The target is the flavin reductase (DIM6/NTAB) family NADH-FMN oxidoreductase RutF from Hyphomicrobiales.

Target sequence: MTKPNHAAKSAQIAPFWEVLGERPIGFTVLTAAGDEPVGFVGLSVAHVSADPPLLSAALGPGNKAFGPIRRSGAFAVNFLSSRDDAIARTFMKKGASAAERFRPDDWETLATGSPTLSTAAGVFDCVVERVVELDHAKLLVGRVVASRTGKGGAPLVFFRGGLGVMAIQRSKDA

Starting minibinder sequence: SYTLDEIVDTLKSYGLILYYEEEGEKGIEALLFHKKNVNVAIYPLEDIYLYQDDFELEEMTAEQLLEEVKEEFG

This is the structural model for those sequences.
Amino acid sequence: MTKPNHAAKSAQIAPFWEVLGERPIGFTVLTAAGDEPVGFVGLSVAHVSADPPLLSAALGPGNKAFGPIRRSGAFAVNFLSSRDDAIARTFMKKGASAAERFRPDDWETLATGSPTLSTAAGVFDCVVERVVELDHAKLLVGRVVASRTGKGGAPLVFFRGGLGVMAIQRSKDA
Amino acid sequence: SYTLDEIVDTLKSYGLILYYEEEGEKGIEALLFHKKNVNVAIYPLEDIYLYQDDFELEEMTAEQLLEEVKEEFG
Repeated sequence: MTKPNHAAKSAQIAPFWEVLGERPIGFTVLTAAGDEPVGFVGLSVAHVSADPPLLSAALGPGNKAFGPIRRSGAFAVNFLSSRDDAIARTFMKKGASAAERFRPDDWETLATGSPTLSTAAGVFDCVVERVVELDHAKLLVGRVVASRTGKGGAPLVFFRGGLGVMAIQRSKDA
Repeated sequence: SYTLDEIVDTLKSYGLILYYEEEGEKGIEALLFHKKNVNVAIYPLEDIYLYQDDFELEEMTAEQLLEEVKEEFG
């Protein structure tokens, strides 16, 4: 490098994970029906629009849920609560079986047949609206056709590599 | 099994960069490393190792973590 203090190392862009790691996210699991139910931790779920009700999520190449999602045309988005720590860890565990992840008493369906977690803080049940193909990812766009909220409780949060809970702090008087 | 120093040295040998360290009364509580699309979190007191890329988050053993990093960056 002929100009070590200059633009080729233009440090105006901080390393990606140092920045993204400062964003706490709701711990989310995407699920779909198949020969066996499938699911994975959804790191990129975002709303696209409330009206019409659209969500997005990215899947990596080779994510085993893509086939079942494509065949069923549907998936669910489960925002886990603090009650769901044990279930969350089965989706984090490399090689966990469908039987470990999808115990019948924990899951129900709404409209699409996709598994929805009974104890989740919230659930969106989606039909696939569109798939955007990228070289290194597939971006799902889902239209919400059913939803459910839990009875409150603390959302399960992922932040700086750890699972935790969130409390909202409000000041009535300064 | 591996010591924390062995794990850290191996991660650095594959070019992972330590960017966050939290230390409490009982010692190092968290270490976070990155390289390209990969983020690694280590919780030494709990013996927890997390491997994250753009799409997936997996908890694994120290041995599995080092194998995964070697496969990706070796």

All structures and binding effects here are model predictions, so experiments might show something different.

Problem 1. Binder Y19, on the first strand, rests against target W17 and E18, while binder loop residue F55 covers target A58 through P61, H136 and A137. What do Y19N and F55R do together?

Solution. Predicted binding is reduced, and the starting design remains the current lead. The complex cannot be modelled reliably, so there are no new contacts to read. Replacing aromatic rings with polar groups may cost packing, but neither mutation can be singled out.

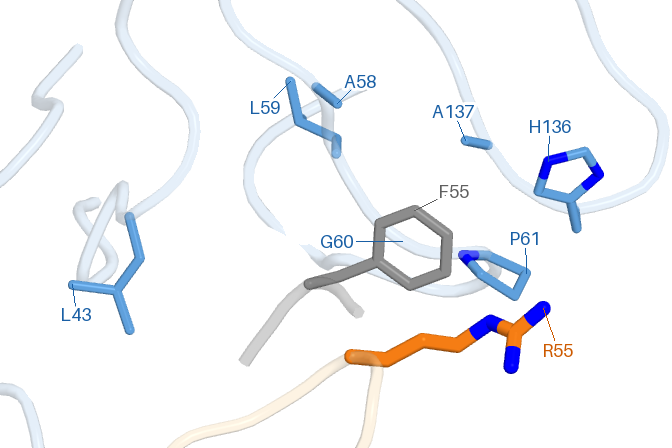
F55R beside target A58 through P61, H136 and A137, with the old side chain gray, the new one orange and target residues blue. Each close-up shows one of several predicted models, with close polar atoms joined by dashes; a bond that most other predictions lack is treated as absent in the text.

Problem 2. Binder F55 lies over target A58 through P61, H136 and A137. What follows from enlarging its ring with F55W?

Solution. Predicted binding is essentially unchanged, so F55 stays. The tryptophan keeps most of that packing, leaves P61 and hydrogen bonds to the backbone of H136. The site appears to accept a larger ring without rewarding it.

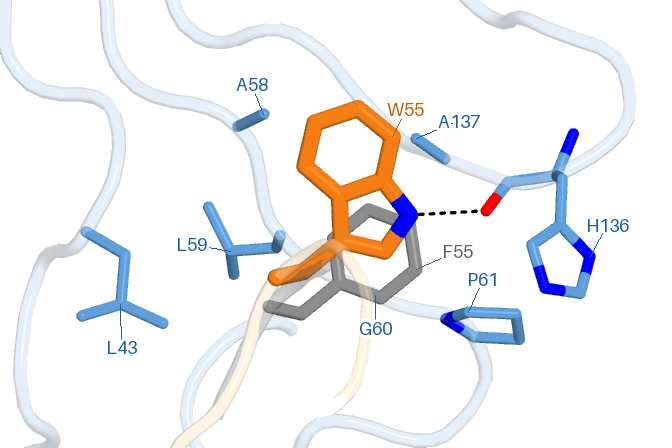
F55W with target A58 through P61, H136 and A137.

Problem 3. On the second strand, binder L32 leans against target R160. How does the more flexible side chain of L32M fare?

Solution. It makes little difference to predicted binding and is set aside. Methionine still meets R160. Elsewhere, binder M60 reaches target K94, while hydrogen bonds from binder H34 to target E18 and binder Y43 to target G162 disappear, so gains and losses may cancel.

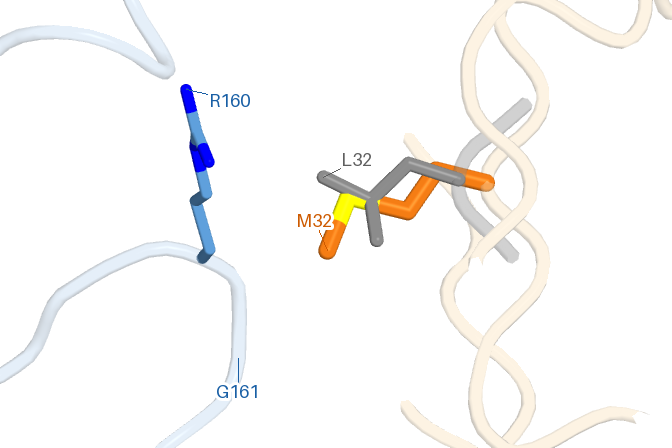
L32M next to target R160 and G161.

Problem 4. What if F55T puts a small, polar side chain where the binder's ring meets target A58 through P61, H136 and A137?

Solution. Predicted binding stays about level, and the current lead stands. Threonine touches target A58 and L59 and hydrogen bonds to the backbone of G60, though some contacts elsewhere are lost. An aromatic ring seems dispensable here.

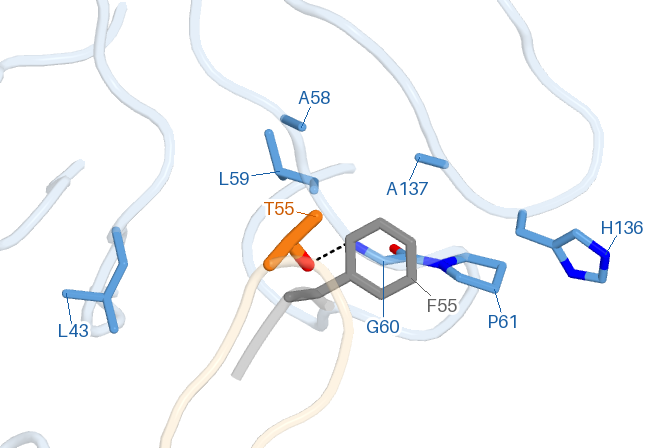
F55T alongside target A58 through P61, H136 and A137.

Problem 5. Binder H34, on the second strand, touches target P15, W17 and E18 and hydrogen bonds to E18. Binder A41, on the third, touches target G161. What is the effect of H34M with A41Y?

Solution. The pair leaves predicted binding roughly unchanged and is not kept. Binder M34 retains W17 and E18 without the hydrogen bond, and binder Y41 adds contact with R160. However, binder Y19 loses target W17 and binder Y20 loses target R160, which may offset the new packing.

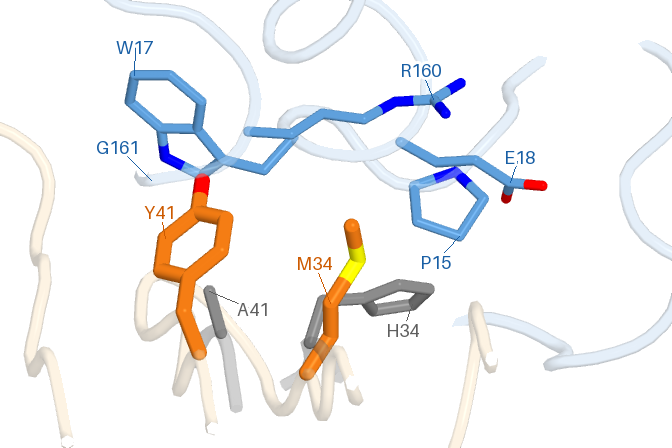
H34M and A41Y with target P15, W17, E18, R160 and G161.

Problem 6. Binder E59, on the fifth strand, forms a salt bridge with target R89 and meets target M92 through packing and backbone pairing. Binder H34 contacts target P15, W17 and E18. How does a design with H34Y and E59M compare?

Solution. Predicted binding is improved, and this becomes the current lead. Binder Y34 lies against P15 and W17, giving up E18. Binder M59 loses the salt bridge but keeps M92 and extends its backbone hydrogen bonding to target K94. Nearby, binder E56 gains a hydrogen bond to the backbone of target G60. Better backbone pairing may outweigh the lost polar contacts, although the credit cannot be divided between the mutations.

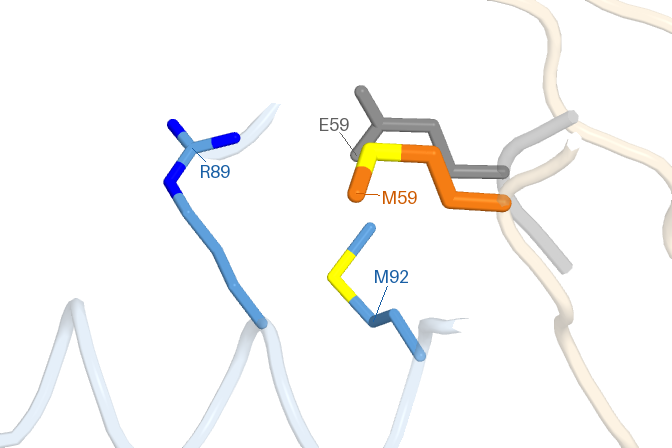
E59M near target R89 and M92.

Problem 7. Binder F55 now touches target S44, A58, L59 and A137, and its backbone hydrogen bonds to that of target L43. What does F55V do?

Solution. It is predicted to strengthen binding and is carried forward. Valine contacts just A58 and L59, while binder E56 settles against target G60 and binder L57 trades target V41 for L43. A compact, nonpolar residue may help the adjoining strand seat itself. Similarly sized threonine brought no gain, but it is polar and was tried in an earlier design.

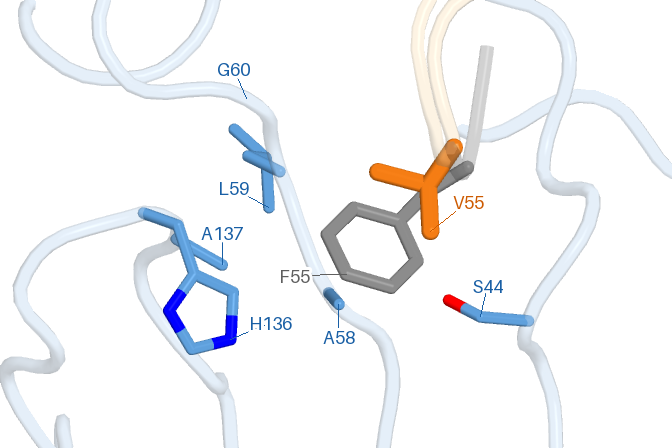
F55V with target S44, A58, L59, G60, H136 and A137.

Problem 8. Binder N39, on the third strand, sits against target W17. Does adding a negative charge through N39E matter?

Solution. Predicted binding is about the same, so N39 remains. Glutamate also touches W17, and binder Y34 picks up contact with target E18. The charge finds no salt-bridge partner, which may be why it adds nothing.

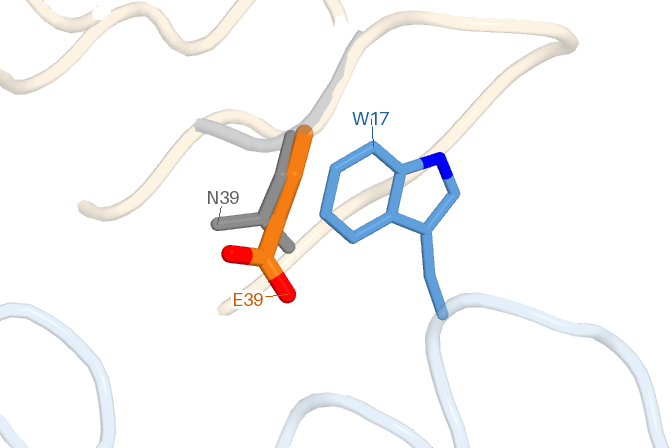
N39E beside target W17.

Problem 9. Binder Q52, on the fourth strand, contacts target W17 and L43. Binder E56, on the fifth, packs against and hydrogen bonds to target G60 and N63. What happens with Q52F and E56D?

Solution. Predicted binding is sharply reduced, and both mutations are dropped. No dependable bound arrangement emerges. A rigid ring might crowd the space by W17 and L43, or the shorter acid might reach poorly, and this design alone cannot tell these apart.

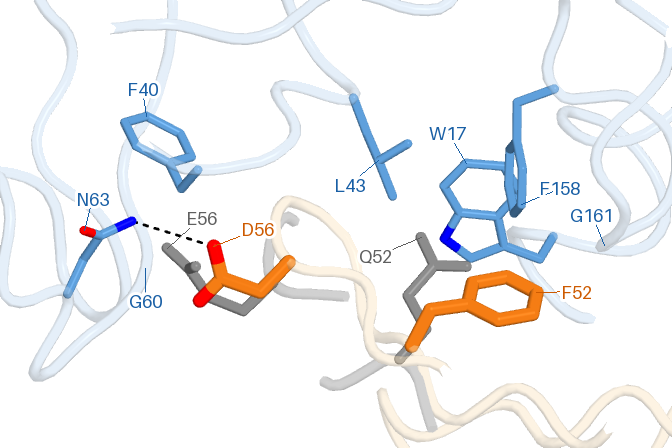
Q52F and E56D amid target W17, F40, L43, G60 and N63.

Problem 10. Binder loop residue N37 only grazes target W17. What comes of making it hydrophobic with N37I?

Solution. The mutation is predicted to weaken binding greatly, so the current lead is retained. The binder's placement becomes uncertain, and the slight original contact does not explain so large a loss. Asparagine can adopt turn geometries that branched isoleucine disfavors, so the loop's shape may be at stake.

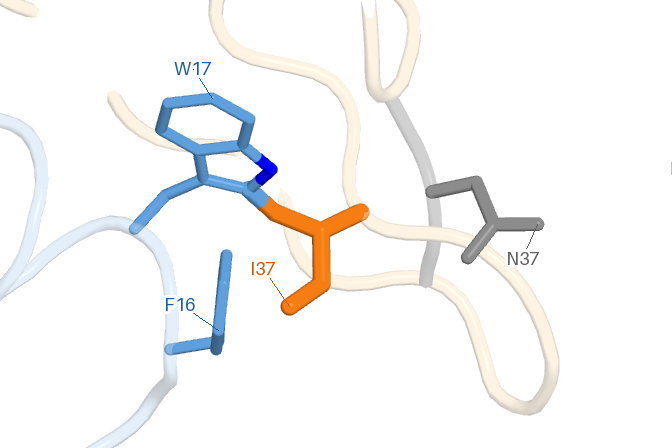
N37I near target F16 and W17.

Problem 11. Binder L32 still rests on target R160. How does L32M fare now that the design carries H34Y, F55V and E59M?

Solution. This time predicted binding is improved, and M32 joins the current lead. It touches R160 as leucine did, so the contacts offer no clear explanation. Since the same mutation was neutral earlier, any advantage of its flexibility probably depends on the surrounding interface.

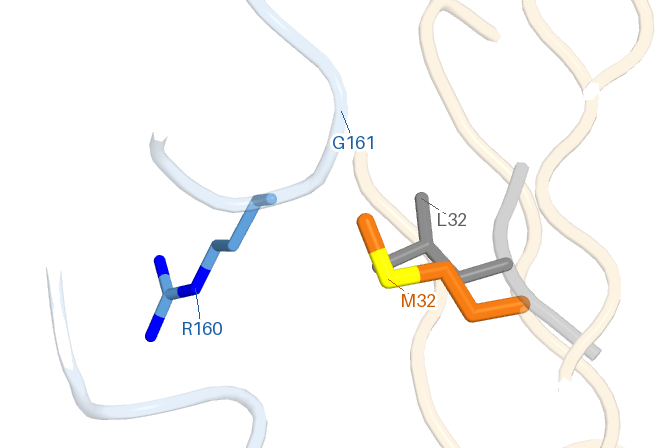
L32M beside target R160 and G161.

Problem 12. The ring of binder Y34 lies against target P15 and W17. What is the result of Y34I?

Solution. Predicted binding falls steeply, and tyrosine stays. Isoleucine still touches both residues, but binder Y19 loses W17, binder Q52 loses target L43, and a backbone hydrogen bond to W17 shifts from binder K36 to N37. Branching near the backbone may disturb this cluster. That would fit the tolerance of histidine, tyrosine and, in a paired design, methionine.

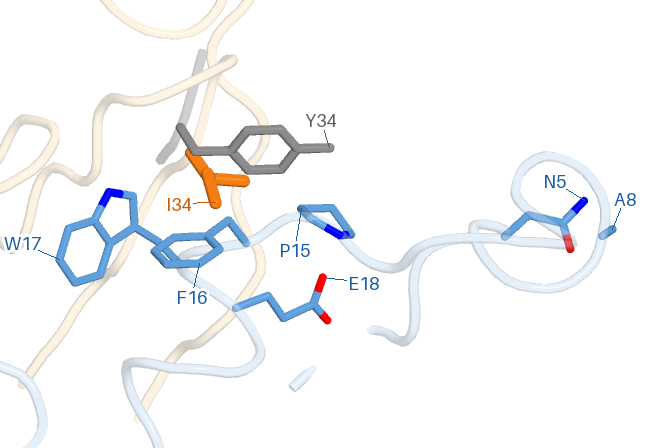
Y34I with target P15, F16, W17 and E18.

Problem 13. Binder E68, on the second helix, forms a salt bridge with target K94. How does E68W affect the design?

Solution. It is predicted to weaken binding severely and is discarded. The model yields no trustworthy complex. Tryptophan cannot pair with the lysine's charge as glutamate does, and its bulk may also fit poorly.

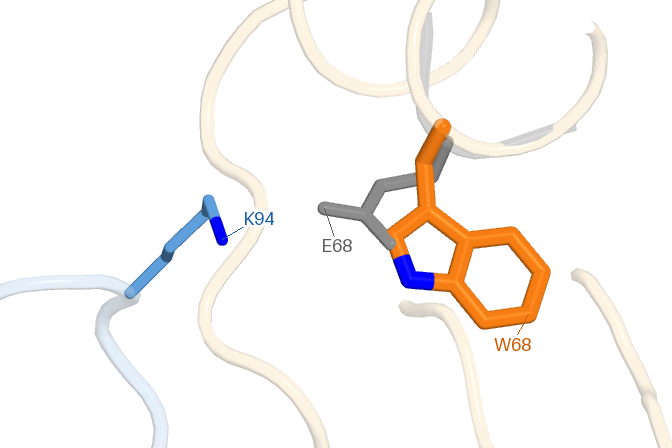
E68W, laid onto the earlier design's pose, beside target K94.

Problem 14. Binder A41 now has no consistent target contact, while binder E56 packs against and hydrogen bonds to target G60 and N63. What do A41I and E56D do together?

Solution. Predicted binding is improved, and both enter the current lead. Binder I41 reaches target R160, and binder D56 keeps the hydrogen bonds to the G60 backbone and N63, though binder Y43 loses target G161. Added packing or a shorter, less mobile acid could be responsible. Aspartate's acceptance here suggests that Q52F was the likelier cause of the loss in Problem 9.

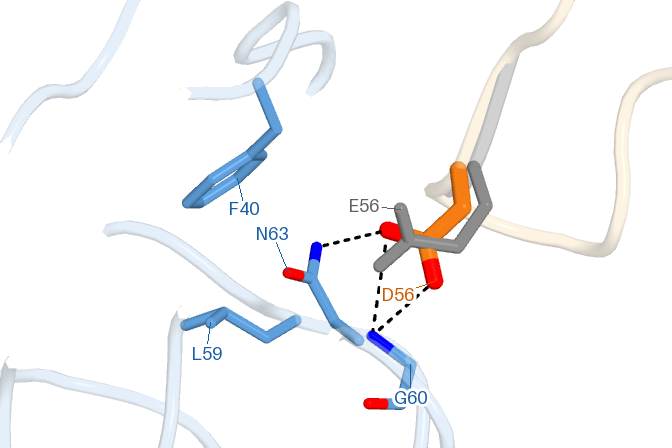
E56D among target F40, L59, G60 and N63.

Problem 15. Binder Y43, on the third strand, hydrogen bonds to the backbone of target R160. What does Y43W change?

Solution. Predicted binding is effectively unchanged, so Y43 is kept. Tryptophan preserves the hydrogen bond and spreads over target G161 and G162. Covering these glycines apparently adds little.

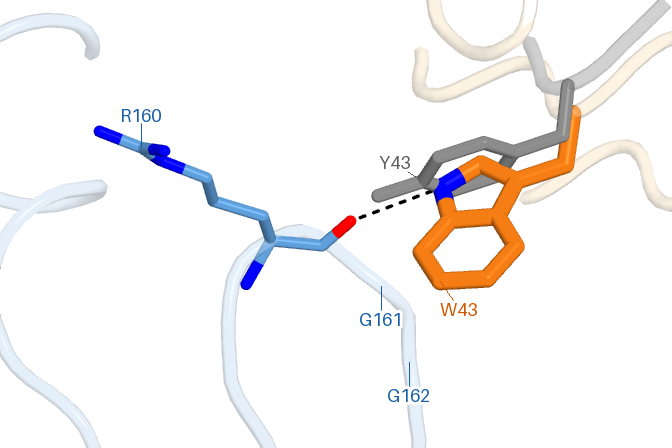
Y43W next to target R160, G161 and G162.

Problem 16. Binder Y34 contacts target P15 and W17, and binder N39 also meets W17. How does Y34E with N39A perform?

Solution. Predicted binding is reduced, and neither mutation is adopted. Both new residues touch W17, and binder E34 hydrogen bonds to its backbone, but the P15 contact is gone. Losing the ring or placing an acid near target E18 may be costly, though N39A could contribute too.

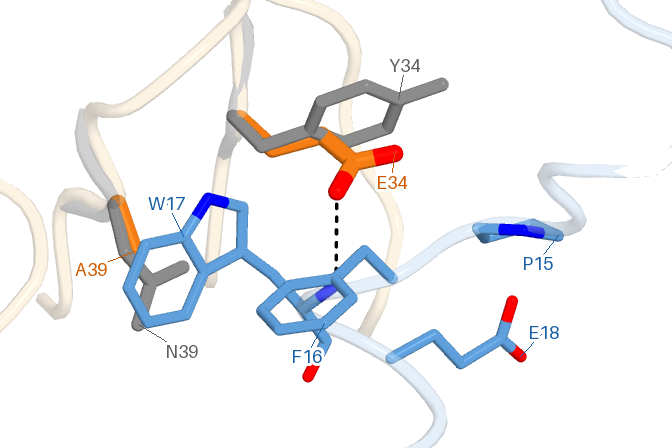
Y34E and N39A with target P15, F16, W17 and E18.

Problem 17. Binder Q64, on the second helix, makes only glancing contact with target K94. What does Q64E do?

Solution. Predicted binding hardly moves, and the current lead stands. Glutamate lies against K94 without forming a salt bridge. Binder E58 and E68 already pair with that lysine, so another acid may be redundant.

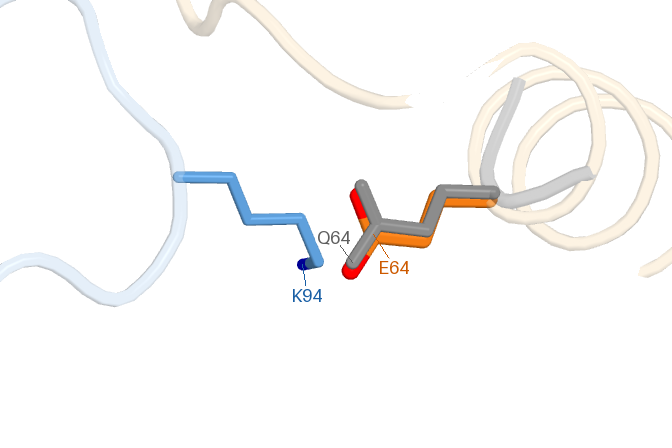
Q64E beside target K94.

The best design overall is that of Problem 14, carrying L32M, H34Y, A41I, F55V, E56D and E59M. Its predicted binding is greatly improved over the start, and its interface is modelled with confidence.

Final sequence: SYTLDEIVDTLKSYGLILYYEEEGEKGIEALMFYKKNVNVIIYPLEDIYLYQDDVDLEMMTAEQLLEEVKEEFG

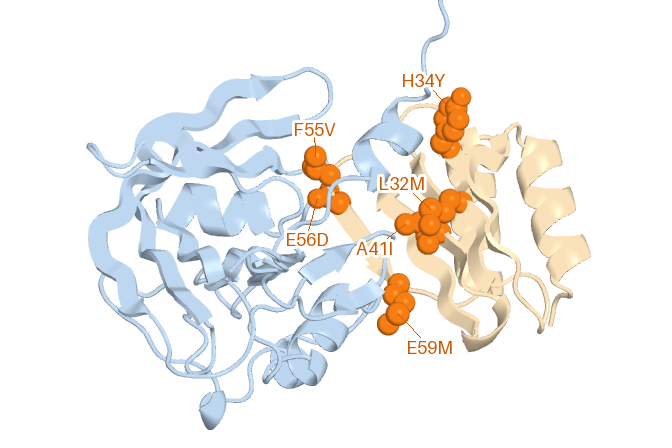
The whole final complex, with the target pale blue, the binder pale orange and side chains that differ from the start as orange spheres.

The predictions favor a binder that surrounds target W17 with Y19, Y34, N39 and Q52, supported by a backbone hydrogen bond from binder K36. Around target R160, they favor nonpolar packing from binder M32 and I41, with hydrogen bonds from binder Y20 and Y43. Binder position 55 does best with a small hydrophobic side chain against target A58 and L59, followed by an acid at 56 that hydrogen bonds to target G60 and N63. Binder L57 covers target V41, M92 and F158, binder M59 pairs its backbone with target M92 and K94, and binder E58 and E68 meet that lysine's charge.

The predictions argue against isoleucine at binder positions 34 or 37 and against trading the acid at 68 for tryptophan. They also disfavor Y19N with F55R, Y34E with N39A, and probably Q52F, though these were tried only in pairs. Larger rings at 43 or 55 and extra acids at 39 or 64 bring no predicted benefit.